Student: The target is the (R)-stereoselective amidase RamA from Desulfobacteraceae: MKPVTLCLAIVTCLCNRFKDNLNACCDIISTAARKGADMVIFPEMTLTGYGTDHRFSKQVPPMDSQVIQTFARLSDQLNLAILIGLAETINERIYGSHLVFIPHTPYGKYQKLHIAPNEQGIFTPGTRIPVFAHGGVKFGIQLCYDAHFPELSTAMALQGADLIVLPHASPRGNQQDKFTSWMRHLPARAFDNGVFVAAVNQTGDNGAGLEFPGLSVVIGPDGKLISRSLPKNNHLHVVTLDPKQLAHVRSHRMRYFLPHRRKDLFPIIG

The starting nanobody, numbered sequentially, is: QVQLQESGGGLVQAGGSLRLSCAASGSSEKFILMGWYRQAPGKQREFVAISIGGDDFDAGSVKGRFTISRDNAKNTVYLQMNSLEPEDTAVYYCNVMTPLSDYWGQGTQVTVSA

The predicted pose of the binder on its target:
Amino acid sequence: MKPVTLCLAIVTCLCNRFKDNLNACCDIISTAARKGADMVIFPEMTLTGYGTDHRFSKQVPPMDSQVIQTFARLSDQLNLAILIGLAETINERIYGSHLVFIPHTPYGKYQKLHIAPNEQGIFTPGTRIPVFAHGGVKFGIQLCYDAHFPELSTAMALQGADLIVLPHASPRGNQQDKFTSWMRHLPARAFDNGVFVAAVNQTGDNGAGLEFPGLSVVIGPDGKLISRSLPKNNHLHVVTLDPKQLAHVRSHRMRYFLPHRRKDLFPIIG
Amino acid sequence: QVQLQESGGGLVQAGGSLRLSCAASGSSEKFILMGWYRQAPGKQREFVAISIGGDDFDAGSVKGRFTISRDNAKNTVYLQMNSLEPEDTAVYYCNVMTPLSDYWGQGTQVTVSA
């Protein structure tokens, strides 16, 4: 692993305002590249905004090949991984997807595996646990509710993830409440698996009755907080991950836990 | 409708200079990428220079000789071509991109004589 610079985009995502969100995202991508980012990470459901009722579901557009080509070209030209969320319709089913654009690579996606109870009337769960690679860093993606299921983080770490990215669309509480909530479980995902964890939420009013507490956190493979941002408005939280922190944890005979797993008792994860 | 107005090509002797211009209009979306590609006879179209959000990118073969610049108020991109060589002879195509569309100019001939 080499040093990797993350840009965590704490940004407003307007519900059912795809074109406006798309334009804003293209500006943010350019700014992230100028700040020296290797990866720009947008919140859950950035392009479509976040909704959980049938009015929202009726307005979810089919995947547009021109949008895919735009992000792929920006990724290639800027040498920048772009991780960006949307609701997408595939064969009349709606998924919470996070698209992954890596330079000179066909785009990938992660589809939310754990659909929250209030989302189950609309969204179809995904079925795959992908791990992606850019710039000598392997990473997995989890969306909001996924983070409460520790076995998902272990499955990604066993596939060689160095980093788990957690885009959110979480409207409850103020910034401090959300930070306290994330610090209950996210450090354990990093510590137990010896991986970096980076989480980002939407911010502000989505124009459809939801207010989001804007924040982001980055947690080291030792479970300790590296950096946080709790801005009032849109903000690009830029953090460089130090590979020495990862190497230090993974070289520790006692405190790197993955090699000591009882695979004979828990074979489902591998 | 997006419209591209290209200008500035022509015939020049080796060592000379030309300035290409491309003005884009007719889009309700922002132009996020503006730049230039070129195609010599019998060859594939190749990247020359692109401006994205105030960052400039150029091909190694033209580095130090060509300078891209952009006037966002006029939605116009420029290519200043100095120290021209016969190998720079090509049709130069303006390329602009919005988030939803990719547009190409008709092309401007640049001919560099020995």

Tutor: All structures and outcomes here come from computation, not from measurements of binding.

Student: What happens in the first step, with the binder replacements F57H, M97Q and D102Y?

Tutor: They are expected to hurt badly. Originally, F57 rests on target L78, M97 lies against target T70 and L74, and D102 forms a salt bridge with target R73. The variant has no reliable pose, so blame cannot be divided. The starting design remains the incumbent, our best so far.

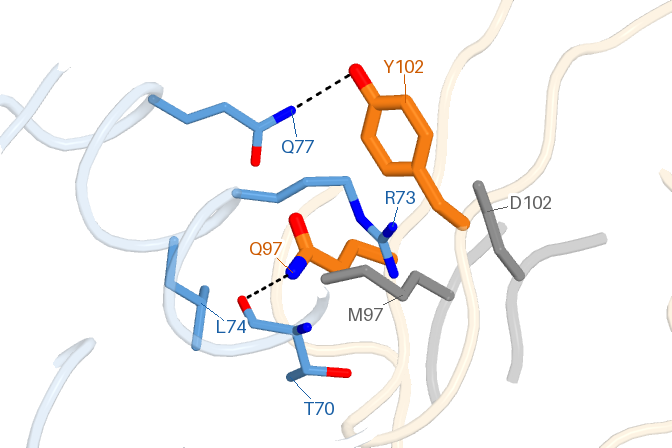
M97Q and D102Y near target T70, R73 and L74, with old side chains gray, new ones orange and target residues blue. Here and below, any dashes link polar atoms that lie close in one sampled model; the text counts only contacts that most of the models share.

Student: And M97Y alone?

Tutor: This too is expected to hurt greatly. Methionine fits against target T70 and L74, whereas tyrosine leaves no dependable model of the complex. A rigid ring may be too bulky there.

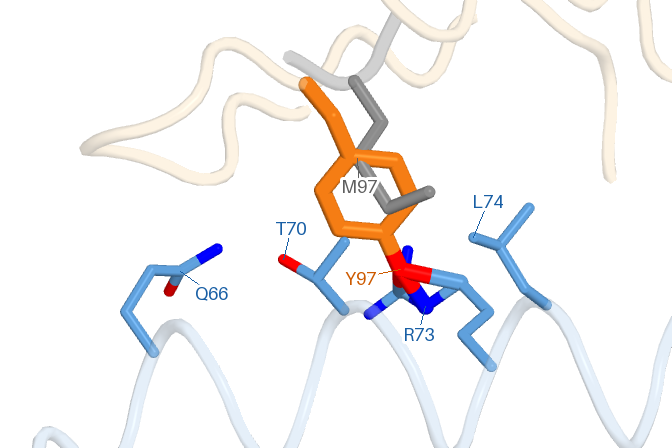
M97Y beside target T70, R73 and L74.

Student: What about D55N, in CDR2?

Tutor: It is expected to help greatly, and becomes the incumbent. Asparagine keeps aspartate's packing against target R34 and adds a hydrogen bond to target S30, plausibly because an amide can donate one. Target S30 also gains a backbone hydrogen bond with binder I52 and packing from F57, although some contacts disappear, including binder K30's salt bridge to target D27.

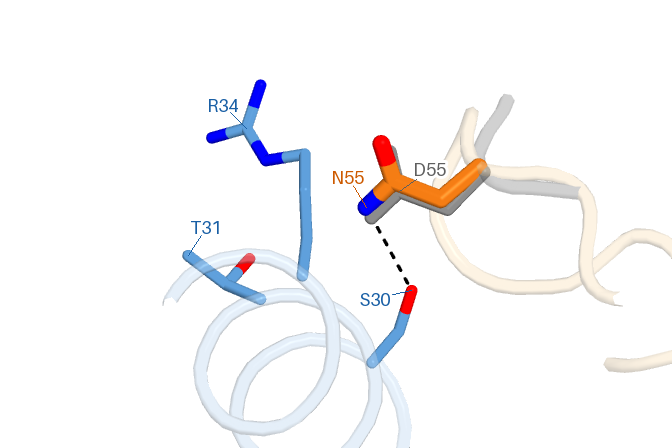
D55N near target S30 and R34, with the old binder laid onto the new pose.

Student: How do L33F and L100Y fare on that incumbent?

Tutor: The pair is expected to hurt severely. L33 only grazes target L74, while phenylalanine packs against C26, T70 and L74. Tyrosine keeps leucine's contacts with target F18 and K19, adding L22 and V67. Binder I52 loses target C26, but the contacts do not readily explain so large a setback.

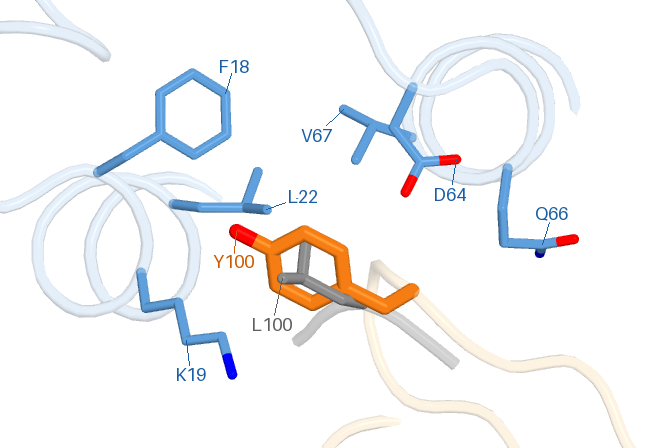
L100Y among target F18, K19, L22 and V67.

Student: What about I52V, F57M and L100Q?

Tutor: Together they are expected to hurt a great deal. In the incumbent, I52 covers target C26, S30 and L74; F57 covers target S30, A33 and L78; and L100 meets target F18 and K19. The variant cannot be placed with confidence, perhaps because three nonpolar contacts change at once.

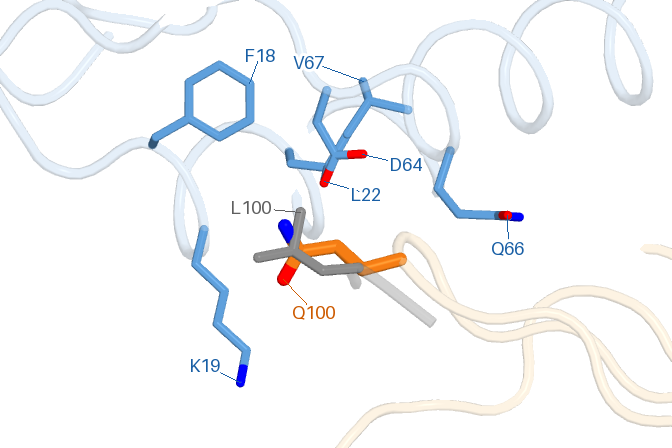
L100Q near target F18, K19 and L22.

Student: And I52Y with L100F?

Tutor: That step is expected to hurt sharply, leaving no trustworthy pose. Tyrosine might crowd isoleucine's spot between target C26, S30 and L74, though phenylalanine could also disturb leucine's site at target F18 and K19.

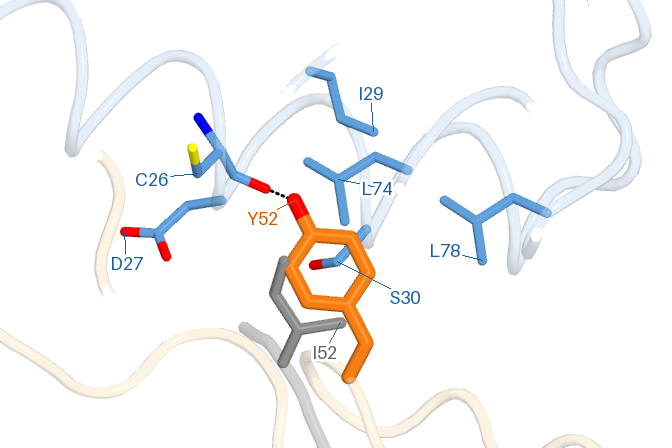
I52Y near target C26, S30 and L74.

Student: What do N55Y and D102N do?

Tutor: They are expected to hurt. Y55 still leans on target R34 but lacks the hydrogen bond to S30, while neutral N102 reduces the salt bridge with target R73 to a hydrogen bond. Either loss could matter, as could that of binder E29's salt bridge to target K19.

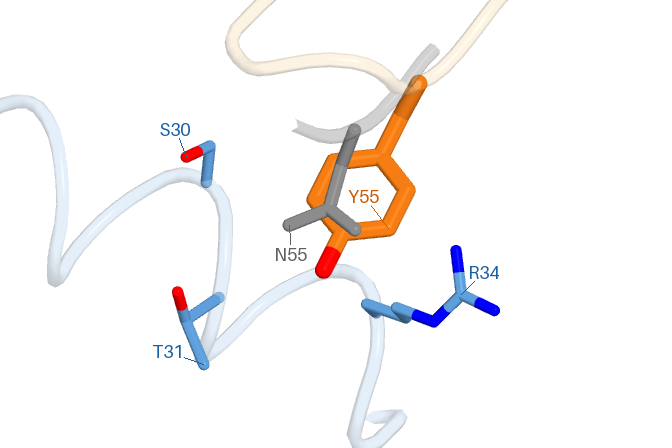
N55Y beside target S30, T31 and R34.

Student: How about G53R and P99W?

Tutor: The combination is expected to hurt. Glycine hardly reaches the target, whereas arginine forms a salt bridge with its D27 and a hydrogen bond with N23. Tryptophan trades proline's contact with target K19 for a broad patch including L22, C26 and F71. However, binder I32 and I52 both leave target C26, and I52 loses its backbone hydrogen bond, which may outweigh the gains.

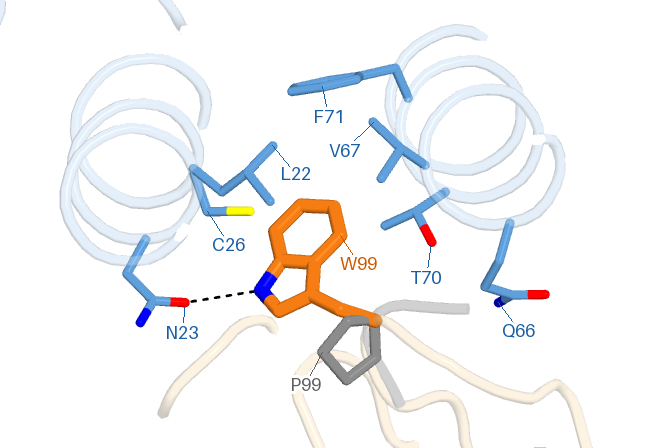
P99W among target L22, N23, C26 and F71, with the old binder laid onto the new pose.

Student: What follows from E29D, L33F and N55D?

Tutor: These are expected to hurt. The shorter D29 loses the salt bridge to target K19, and F33 packs against target C26 and L74 where leucine hardly touches. D55 gains a salt bridge to target R34 but surrenders the hydrogen bond to S30. This fits the earlier preference for asparagine without isolating it.

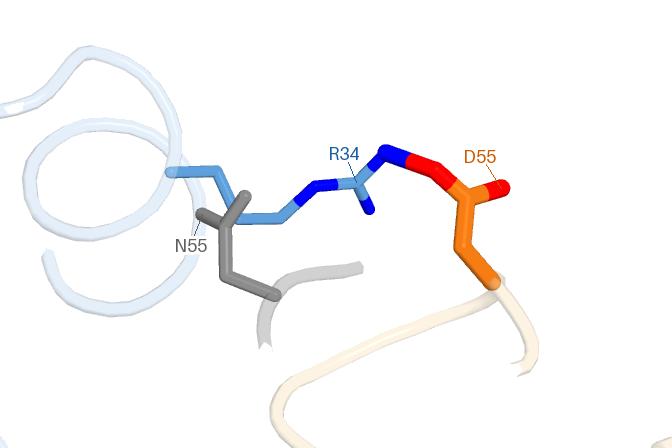
N55D beside target R34, with the old binder laid onto the new pose.

Student: And I52T, F57Y and L100V?

Tutor: They are expected to hurt heavily, and no convincing pose emerges. Two hydroxyls arrive where I52 and F57 cover target L74 and L78, and valine shortens the side chain meeting target F18 and K19. Poorer nonpolar packing is one possible cause.

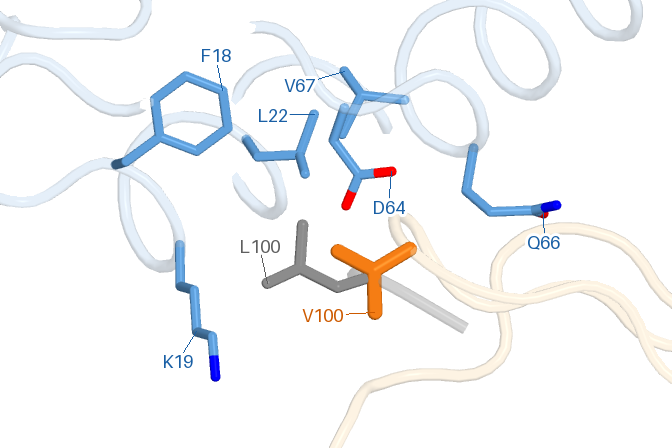
L100V near target F18, K19 and L22.

Student: What about I50L, I52P and N55Y?

Tutor: This trio is expected to hurt badly, so the D55N design stays the incumbent. I50 only brushes target Q77 and L78, but I52 and N55 both hydrogen-bond to target S30. Proline may distort the backbone while tyrosine removes the amide, though the new pose is too uncertain to tell.

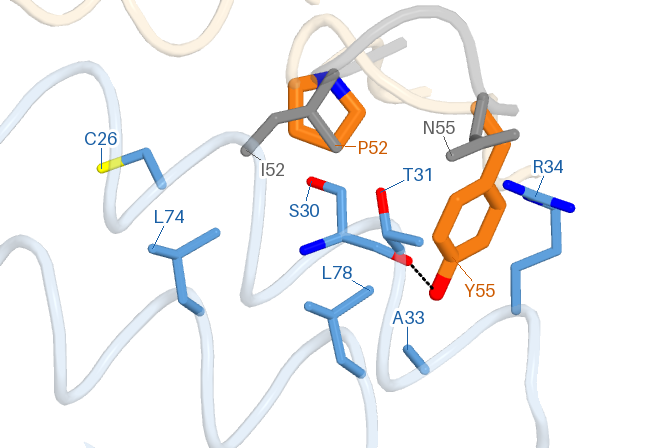
I52P and N55Y near target C26, S30, R34 and L74.

Student: How do M97V and P99A fare?

Tutor: They are expected to help, and both enter the incumbent. Valine only skims target T70 and R73, where methionine packs against T70, and alanine keeps proline's contact with target K19. Binder K30 meets target N23 and regains its salt bridge to D27. Smaller CDR3 side chains may let the binder settle better, but neither earns separate credit.

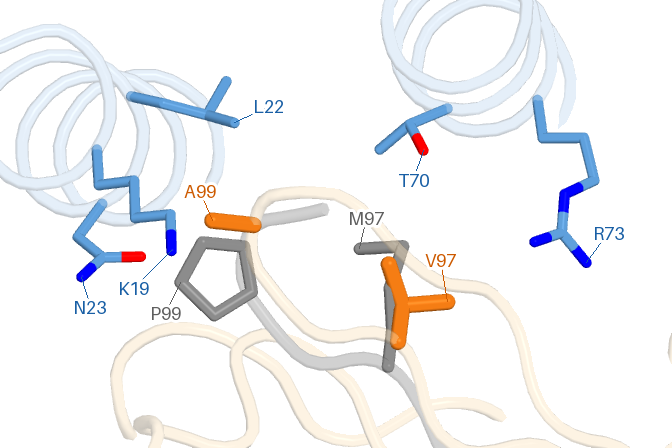
P99A and M97V near target K19, T70 and R73.

Student: What about K30R, I52V and L100S?

Tutor: This set is expected to help, and all three carry forward. Arginine keeps the salt bridge to target D27, though not the packing on N23, and valine preserves isoleucine's contacts. L100, by now only grazing target D64, Q66 and V67, becomes a serine that hydrogen-bonds to target K19. So I52V, earlier part of a large setback, is tolerated in this company.

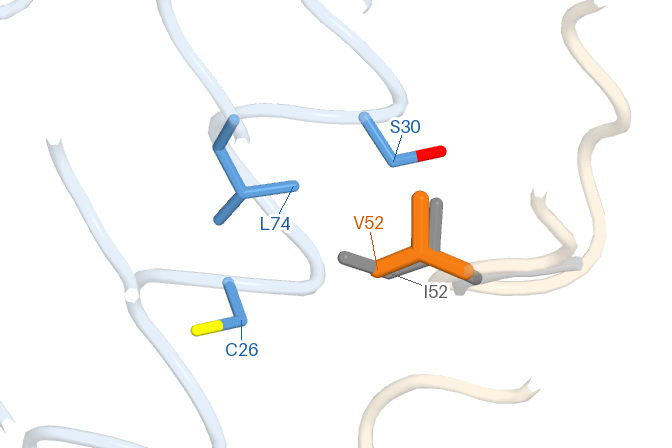
I52V against target C26, S30 and L74.

Student: And F57S with V97R?

Tutor: Those are expected to hurt greatly, with no credible pose remaining. Serine removes the ring covering target A33, R34 and L78. Arginine puts a long, positive side chain where valine skims target T70 and R73, possibly causing crowding or repulsion.

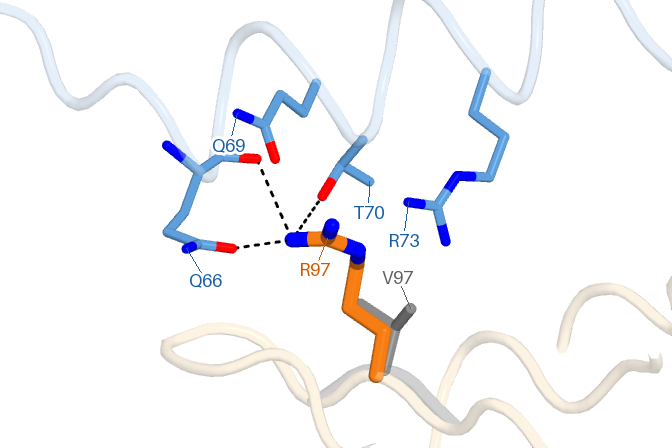
V97R near target Q66, T70 and R73.

Student: What does E29Y do?

Tutor: It is expected to hurt. Glutamate's salt bridge to target K19 vanishes, tyrosine finds no steady partner, and binder S100 also loses its hydrogen bond to that lysine. The negative charge may hold the lysine in place for both interactions.

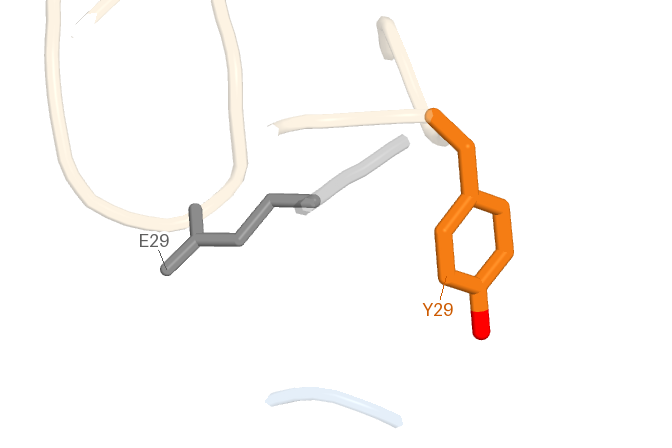
E29Y, with the old binder laid onto the new pose and no target residue close enough to draw.

Student: Which design is best overall?

Tutor: The incumbent carrying K30R, I52V, D55N, M97V, P99A and L100S, predicted to be far better than the start and with a confidently modelled interface: QVQLQESGGGLVQAGGSLRLSCAASGSSERFILMGWYRQAPGKQREFVAISVGGNDFDAGSVKGRFTISRDNAKNTVYLQMNSLEPEDTAVYYCNVVTASSDYWGQGTQVTVSA

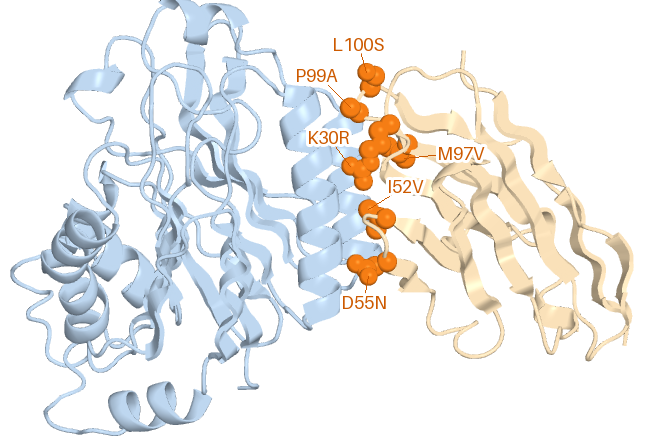
The final complex, with the target pale blue, the binder pale orange and side chains that differ from the start as orange spheres.

Student: So what does this target want from a binder?

Tutor: The predictions favor modest nonpolar packing on its helices, surrounded by matched polar partners. Binder V52 covers target C26 and L74, and F57 covers target A33, R34 and L78. Binder E29, R30 and D102 pair with the opposite charges of target K19, D27 and R73, respectively, while binder Y37, N95 and S100 add hydrogen bonds. Single replacements best support an amide at binder position 55, facing target S30, and glutamate at 29. Small side chains at 97, 99 and 100 are favored as parts of combinations.

The predictions disfavor tyrosine at 29 or 97, and combinations that put rings at 33, 52 or 100, replace F57 or neutralize D102. Extra contacts from larger side chains do not by themselves mean better predicted binding.